Designing an antibody Fv against a phage head-tail adapter protein

This site poses a problem of mixed chemistry. Arginines and acidic side chains lie among exposed hydrophobic groups, so a binder has to cover the nonpolar surface without burying charges that have no partner. The target is a phage head-tail adapter protein from Lactobacillaceae.

Target sequence: MKTTYKRPTTSSGDLRTPIAFYRMTENEGIEPGEMLTEPLFECLSQAYAPSNKDNAILETHGVKRGVTVKIRDTRGGFFPKNNDGAVIDDYRYQNVHGENIVWNVVDVRPDFEDDRFIVVVLGESE

Starting Fv: VH: QITLKESGPTLVKPTQTLTLTCTVSGFSLTDNIVHWIRQPPGKALEWLGVIYHTGRKSYNAAFMSRLTITKDNSKNQVVLTMNNMDPVDTATYYCARLDFDTDTLAYWGQGTLVTVSS VL: DIQMTQSPSSLSASVGDRVTITCKASQDISDFLAWYQQKPGKAPKLLIYDADSLHTGVPDRFSGSGYGTDFTFTISSLQPEDIATYFCQQYLNMRATFGQGTKLEIK

Computed backbone of the complex, before any changes:
């Protein structure tokens, strides 16, 4: 039942960066050089620098580098889980060899300003 | 004005390779996402694949062994190549642009009927 | 893949009638569902997105509802120009799948 929620018209247009999520089988990180075979879910995102809150979360998990992404909340379909892998399809998120960095999902929360979206904090494994 | 137009052969023999070109106007392929969809006569629409503005591609598993989607951003062209055509591939082929505001296919080409027969 | 099952496959109704078409997804797609109108020889035209939101310029006699797996499309008062085939489409991910369509005719 939808009551007073209004759909953002301009916020959807801001999600333009492809992202893919992967299930990791054994540990909380992705081992260097490991090939991801099948994505769990692909969608569009907005990627940006972690907030002070996000950096505090990353530090609690021992992670030096992170990126925060906003995606549409599926509200019952796919929901990213802690320790899922993620790959951002953008040259700014590639290593020195031109390979996409594989990120780990560290935290997932609703976007309190617009409940159509969720915020996913991603951390790079060492 | 946003337009998409499919062009290419209307008749293809079995086993031949189909190449269709989607020419776009009113938007940039460096900023937009294009899908290919087909519709066999009297049947449901079938999604074939997508090419993202970044160049990333995803294909319907049923077609991925013989399907290639490419683009040339400077020529405003998205190209569909499908190998080993069969009479069951007879369909109207469409290209369509994703509308970022709705996340749906709001802009379609007129479609081109491709008949596969001897 | 997510399958979309639409019913009925065809429907006959009189001008002024209320028309209802249903669509069922093989898995939970939240509200990531669109409805399209397709007239013979034409490409589909978007009517409704996010299950219940009218696309710009679409008359308000068209409406949609549903969440999860079960969705309904309604024309509140059928007009002669509404003769078409109607399709649902899921877009939970970047892979579209379509219902088989409902052919709507005037009695």
């Amino acid at each position: 039942m939808k009551t007073t929620y209004k759909r953002p018209t301009t916020s959807s247009g801001d999600l333009r960066t492809p992202i893919a999520f992967y299930r990791m089988t054994e540990n909380e990180g992705i081992e260097p050089g490991e090939m991801l075979t099948e994505p769990l879910f692909e969608c569009l995102s907005q990627a940006y620098a972690p907030s002070n809150k996000d950096n505090a979360i990353l530090e609690t998990h021992g992670v030096k580098r992170g990126v925060t992404v906003k995606i549409r909340d599926t509200r019952g379909g796919f929901f990213p889980k802690n320790n899922d892998g993620a790959v951002i399809d953008d040259y700014r998120y590639q290593n020195v060899h031109g390979e996409n960095i594989v990120w780990n999902v560290v935290d997932v929360r609703p976007d309190f300003e617009d409940d159509r979206f969720i915020v996913v904090v991603l951390g790079e494994s060492e | 004005q946003i337009t998409l137009k499919e062009s290419g052969p209307t008749l293809v023999k079995p086993t031949q390779t189909l190449t269709l070109t989607c020419t776009v106007s009113g938007f940039s392929l460096t900023d937009n996402i294009v899908h290919w969809i087909r519709q066999p006569p009297g049947k449901a629409l079938e999604w074939l694949g997508v090419i993202y503005h970044t160049g990333r591609k995803s294909y319907n598993a049923a077609f991925m062994s013989r399907l290639t989607i490419t683009k040339d951003n400077s020529k405003n062209q998205v190209v569909l190549t499908m190998n080993n055509m069969d009479p069951v591939d007879t369909a109207t082929y469409y290209c369509a642009r994703l509308d970022f505001d709705t996340d749906t296919l709001a802009y379609w080409g007129q479609g081109t009927l491709v008949t596969v027969s001897s | 893949d997510i399958q979309m099952t639409q019913s009925p496959s065809s429907l006959s109704a009189s001008v002024g009638d209320r028309v209802t078409i249903t669509c069922k997804a093989s898995q939970d797609i939240s509200d990531f569902l669109a409805w399209y109108q397709q007239k013979p020889g034409k490409a589909p035209k978007l009517l409704i997105y996010d299950a219940d939101s009218l696309h710009t310029g679409v008359p308000d006699r068209f409406s949609g509802s549903g969440y999860g797996t079960d969705f309904t499309f309604t024309i509140s008062s059928l007009q002669p120009e509404d003769i078409a085939t109607y399709f649902c489409q899921q877009y939970l991910n970047m892979r579209a799948t379509f219902g088989q369509g409902t052919k709507l005719e005037i009695k």

All structures and binding outcomes here are computed predictions, not measurements. Numbering runs sequentially along each chain and follows no antibody scheme. Each mutant is compared with the working design, the best one so far, beginning with the starting Fv.

The first mutant is heavy-chain F100→Y/D103→E, both in CDR-H3. F100 rests on target R16 and L44, while D103 only grazes target R72. The predicted effect is positive, and both changes are kept. Y100 retains the old ring's contacts, and E103 meets target S12 and forms a salt bridge with R72, probably helped by its extra methylene. Light-chain R95 also gains a salt bridge to target E42.

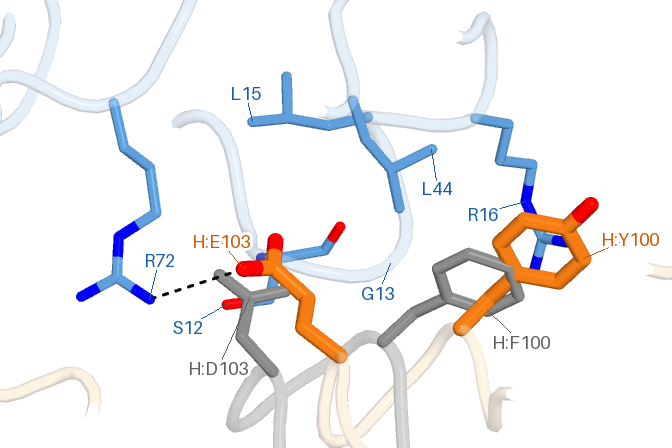
Heavy-chain F100→Y/D103→E, with old side chains in gray, new ones in orange, and target residues including S12, R16, L44 and R72 in blue. Throughout, dashed lines are the polar contacts of just the one model drawn; a bond that most other predictions lack is treated as absent in the text.

Next comes heavy-chain R56→K/light-chain D50→I. R56, in CDR-H2, pairs with target E42 and D89, and D50, in CDR-L2, pairs with target R72. The modelled interaction gets weaker, so neither change stays. Lysine keeps the E42 bridge but loses the one to D89, and isoleucine hardly reaches R72. Giving up charge pairing on both chains is the likely cost.

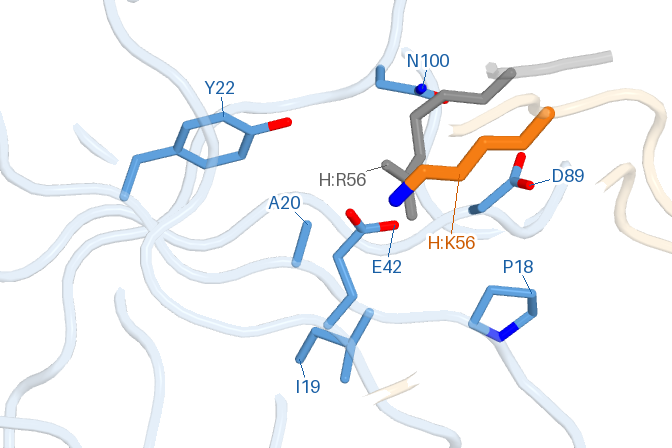
Heavy-chain R56→K near target P18, E42 and D89.

Heavy-chain S58→R/Y100→T comes with light-chain D50→Y. Beforehand, S58 in CDR-H2 hydrogen-bonds to target E42, Y100 covers target R16 and L44, and D50 pairs with target R72. The calculation favors this mutant, which becomes the working design. R58 forms salt bridges with target E38 and E42 and lies against P39, while Y50 both contacts and hydrogen-bonds to target R72. These gains plausibly outweigh T100 losing target L44 and heavy-chain E103 losing its salt bridge, though no single change can take the credit.

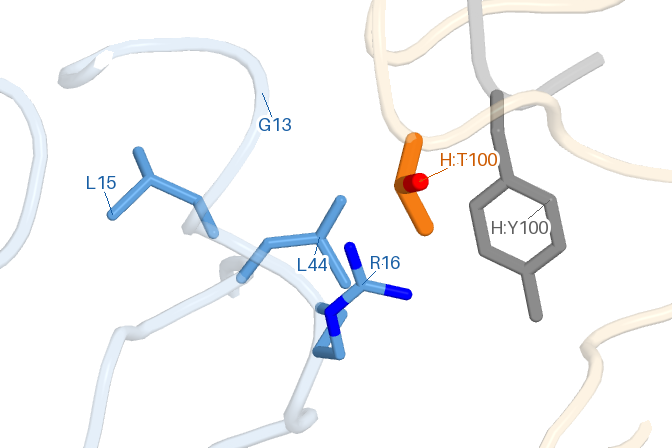
Heavy-chain Y100→T beside target R16 and L44.

In heavy-chain Y52→F/R58→S with light-chain N93→S, every old side chain engages target E42. Y52, in CDR-H2, hydrogen-bonds to it and also touches target P18 and D89. R58 pairs with it and with target E38, and N93, in CDR-L3, bonds to its backbone while leaning on target F41. The predicted effect is negative, and the mutant is dropped. In a shifted pose, F52 and S93 lose E42, and S58 offers only a hydrogen bond. A thinner polar network around this acid may be responsible.

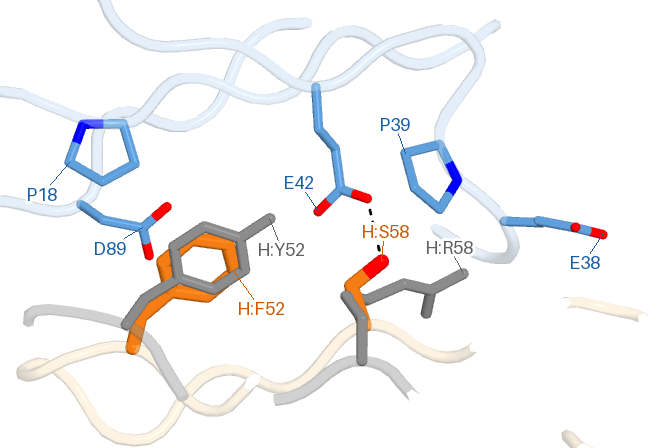
Heavy-chain Y52→F/R58→S with target P18, E38, E42 and D89.

Another mutant is heavy-chain R58→V/light-chain D31→E. R58 bridges target E38 and E42, and D31, in CDR-L1, pairs with target R72. It is strongly disfavored by the calculation and set aside. E31 preserves the R72 pairing, whereas valine merely sits against E42. Putting a nonpolar group where a cation met carboxylates seems the likelier cause, although neighboring heavy-chain contacts also rearrange.

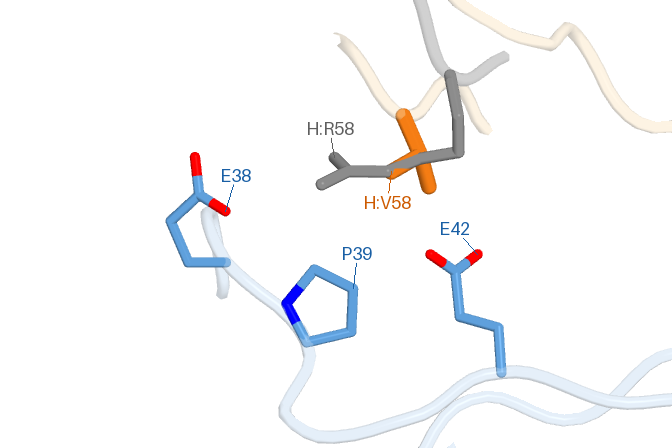
Heavy-chain R58→V next to target E38, P39 and E42.

Now take heavy-chain T54→I/E103→Y with light-chain Y50→H. T54, in CDR-H2, hydrogen-bonds to target D89 and touches D90 and Y91. E103 now lies on target L44, and Y50 holds target R72. The modelled interaction gets much weaker, and the working design stands. No reliable pose emerges, so there are no new contacts to interpret. Isoleucine cannot make threonine's side-chain hydrogen bond, but any of the changes could be at fault.

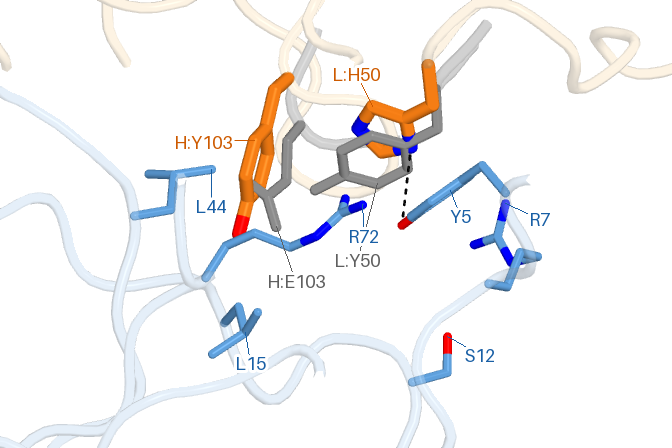
Heavy-chain E103→Y/light-chain Y50→H with target S12, L15, L44 and R72.

Heavy-chain H53→R/light-chain N93→S alters a CDR-H2 histidine that rests on target P18 and hydrogen-bonds along D89, D90 and Y91, plus the asparagine at target F41 and E42. The predicted effect is strongly negative, and both changes are discarded. R53 reaches the backbone of target R16 and keeps backbone bonds to D89 and Y91, but loses P18 and D90. S93 only brushes target E42. The original side chains probably fit these spots more closely.

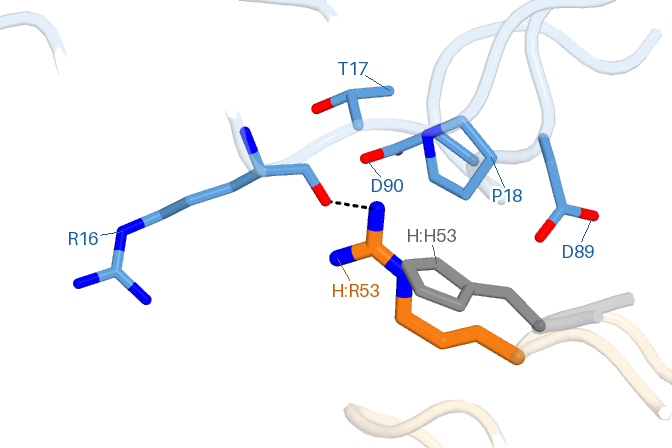
Heavy-chain H53→R among target R16, P18, D89 and D90.

With heavy-chain T100→Y/light-chain S30→F, the outgoing residues are both small: T100 touches target R16, and S30, in CDR-L1, touches target T74. The modelled interaction gets stronger, and both changes carry forward. The pose shifts, Y100 spans target R16 and L44 again, and F30 settles against target F41, G77 and F78. Heavy-chain D101 also bonds to the backbone of target G13. Better burial of nonpolar surface is a reasonable explanation, with each ring's share unknown.

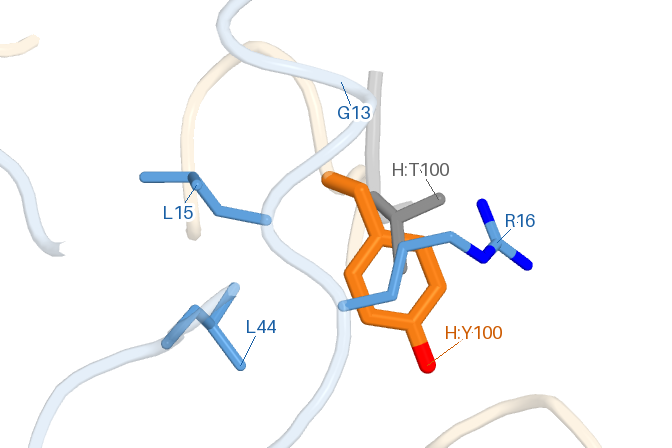
Heavy-chain T100→Y with target G13, L15, R16 and L44.

Light-chain Y50→D/M94→F follows. Y50 lies against target R72 and makes a backbone hydrogen bond to R75, and M94, in CDR-L3, contacts target E42. The calculation strongly disfavors the pair, so it is not adopted. D50 pairs with R72 and F94 adds target L44, both sensible locally. However, the pose moves, and heavy-chain R56, Y100 and D101 lose their links to target E42, L44 and G13, respectively. The cost may therefore fall across the interface from the changes.

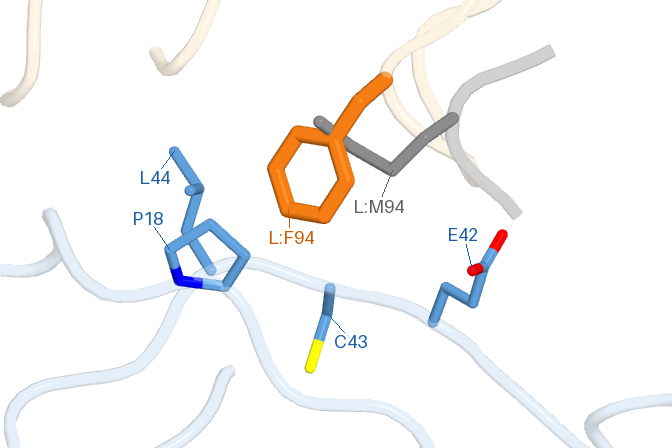
Light-chain M94→F near target P18, E42, C43 and L44.

Heavy-chain Y52→K/R58→S replaces the tyrosine on target P18 and E42 and the arginine paired with E42. The predicted effect is about neutral, and the working design is retained. S58 has no lasting contact and heavy-chain R56 loses its E42 bridge, but K52 pairs with both target E42 and D89. The lysine seems to compensate, suggesting that this acidic patch can accept positive charge from more than one position.

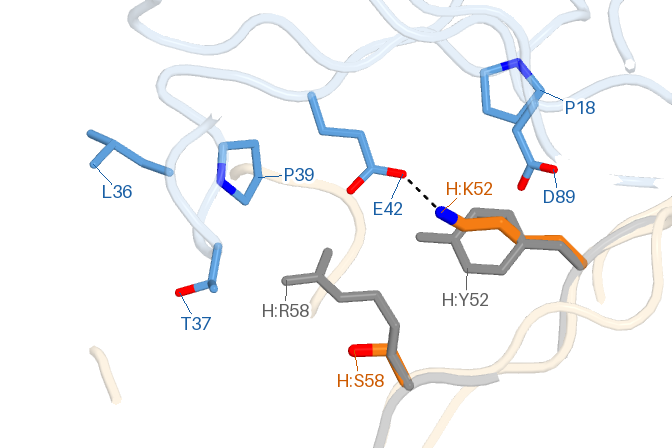
Heavy-chain Y52→K/R58→S facing target P18, P39, E42 and D89.

In heavy-chain E103→Y/light-chain D31→W, two acids become aromatics. E103 touches target L44, and D31 forms salt bridges with target R72 and R75. The modelled interaction becomes far weaker, and the mutant is left behind. Its pose is too uncertain to read. Tryptophan cannot replace the charge pairing, and tyrosine may be too bulky at heavy-chain 103, but both ideas rest on chemistry alone.

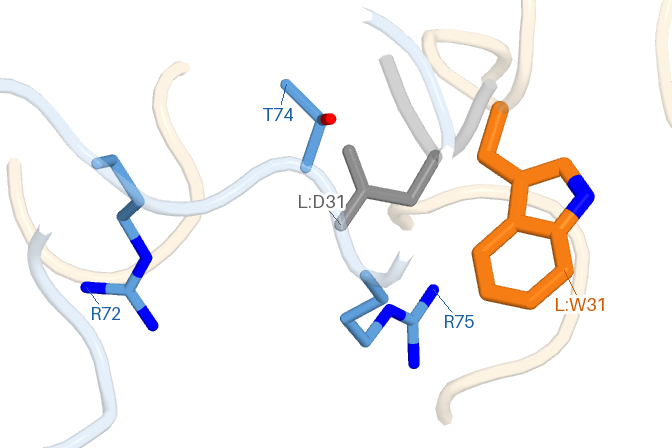
Light-chain D31→W beside target R72, T74 and R75.

Heavy-chain T54→S/Y100→L trims the threonine on target D89 and Y91 and the tyrosine on target R16 and L44. This is disfavored by the calculation and not kept. Serine still hydrogen-bonds to D89 but loses the close packing and the Y91 contact, while leucine reaches only R16. Reduced surface coverage is a plausible reason, along with a lost hydrogen bond from heavy-chain Y52 to target E42.

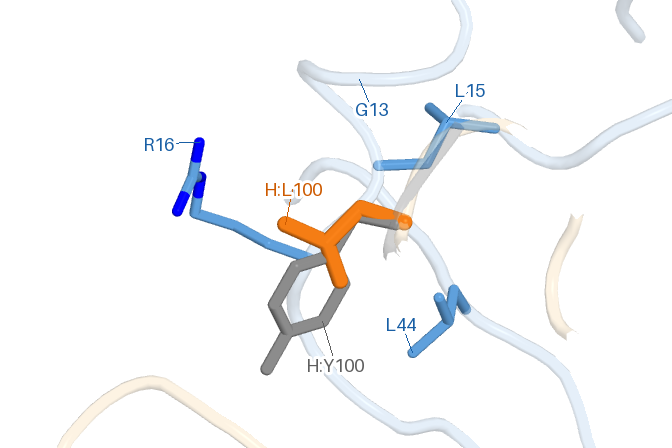
Heavy-chain Y100→L alongside target R16 and L44.

Heavy-chain Y100→S/E103→Y is then combined with light-chain Y50→D. Y100 and E103 share target L44, Y100 also covers target R16, and Y50 engages target R72 and R75. A large negative effect is predicted, leaving the working design as it is. The model finds no dependable placement, so contacts cannot explain the result. Every mutant with heavy-chain Y103 has behaved this way, which casts suspicion on it, though it never appears alone.

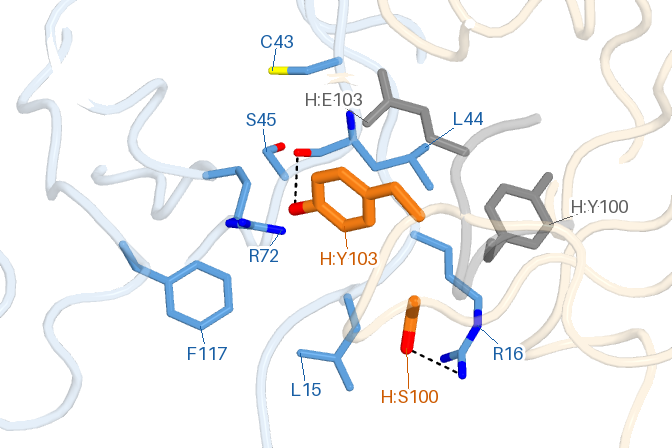
Heavy-chain Y100→S/E103→Y with target L15, R16, L44 and R72.

Over in CDR-H1, heavy-chain D31→H/N32→D changes two residues that only skim target R16. The modelled interaction is essentially unchanged, and the pair is not taken up. H31 stays marginal, while D32 forms a salt bridge with R16. Heavy-chain R97 now also sits close to that target arginine, so repulsion may cancel the gain.

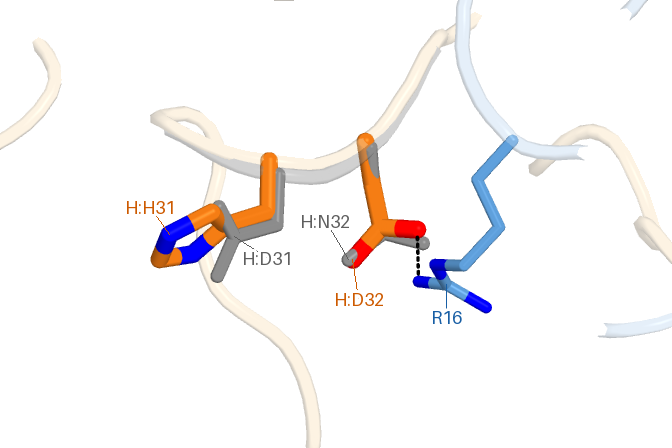
Heavy-chain D31→H/N32→D near target R16.

Heavy-chain Y100→W/E103→M revisits the ring on target R16 and L44 and the glutamate on L44. The predicted effect is strongly negative, so neither change is retained. Both new residues touch more of the target, with W100 adding G13 and M103 adding L15. Meanwhile, target E42 loses its hydrogen bond from heavy-chain Y52, its salt bridge with heavy-chain R56 and its contact with light-chain M94. The added hydrophobic bulk seems to come at the expense of that network.

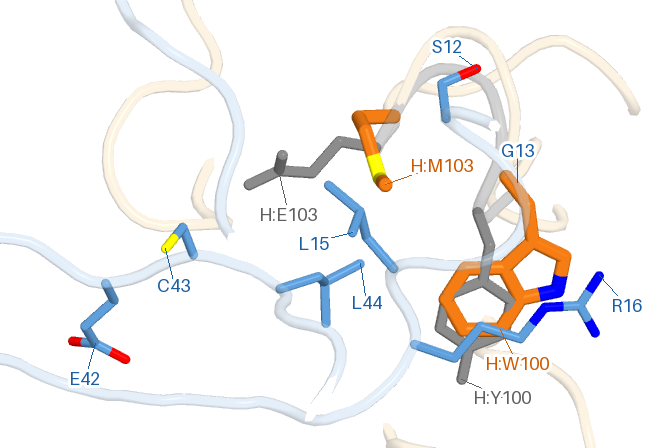
Heavy-chain Y100→W/E103→M among target G13, L15, R16, E42 and L44.

In heavy-chain Y52→E/light-chain D31→E, the old tyrosine contacts target P18 and E42, and the old aspartate pairs with target R72 and R75. The calculation disfavors this mutant, and it is dropped. E31 keeps its salt bridges. E52 still touches P18 but brings negative charge close to target E42 and D89, and heavy-chain R56 loses its D89 bridge. Repulsion is the likely problem, consistent with lysine being tolerated at the same position.

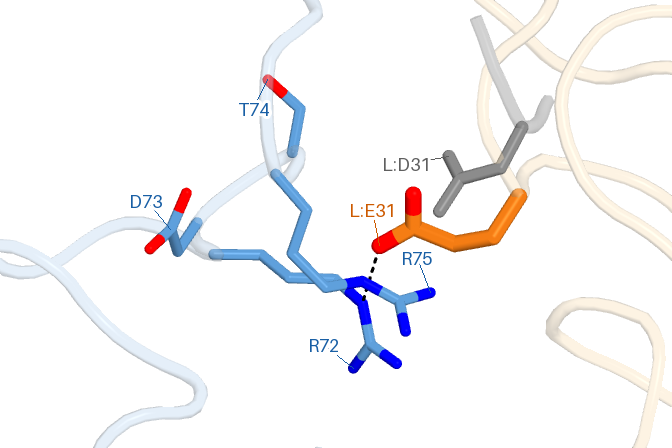
Light-chain D31→E with target R72, D73, T74 and R75.

The best design overall carries heavy-chain S58→R/F100→Y/D103→E and light-chain S30→F/D50→Y, and its modelled interaction is much stronger than that of the starting Fv.

Final sequence: VH: QITLKESGPTLVKPTQTLTLTCTVSGFSLTDNIVHWIRQPPGKALEWLGVIYHTGRKRYNAAFMSRLTITKDNSKNQVVLTMNNMDPVDTATYYCARLDYDTETLAYWGQGTLVTVSS VL: DIQMTQSPSSLSASVGDRVTITCKASQDIFDFLAWYQQKPGKAPKLLIYYADSLHTGVPDRFSGSGYGTDFTFTISSLQPEDIATYFCQQYLNMRATFGQGTKLEIK

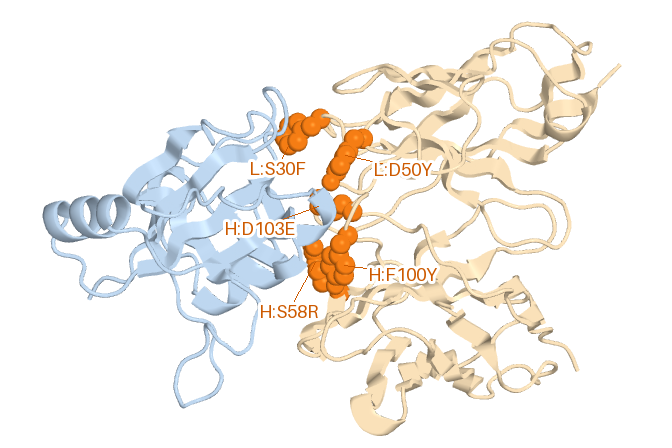
The whole final complex, with the target in pale blue, the binder in pale orange, and side chains that differ from the start as orange spheres.

For this target, the predictions favor hydrogen-bond donors and positive charge facing its E42 and D89. Heavy-chain Y52, H53, T54, R56 and R58 supply these, helped by light-chain N93, and lysine at heavy-chain 52 with serine at 58 does about as well. Opposite target R72 and R75, they favor an acid at light-chain 31 and tyrosine at light-chain 50, supported by light-chain D52 and Y67. Single aromatic rings suit the nonpolar patches, with light-chain F30 on target F41 and F78, and heavy-chain Y100 across target R16 and L44, next to heavy-chain E103.

The predictions argue against an acid at heavy-chain 52, uncompensated loss of heavy-chain R58, and tyrosine or methionine at heavy-chain 103. These preferences are inferred from changes made in groups, but they suggest that extra local contact is a poor trade when it disturbs the polar network around target E42.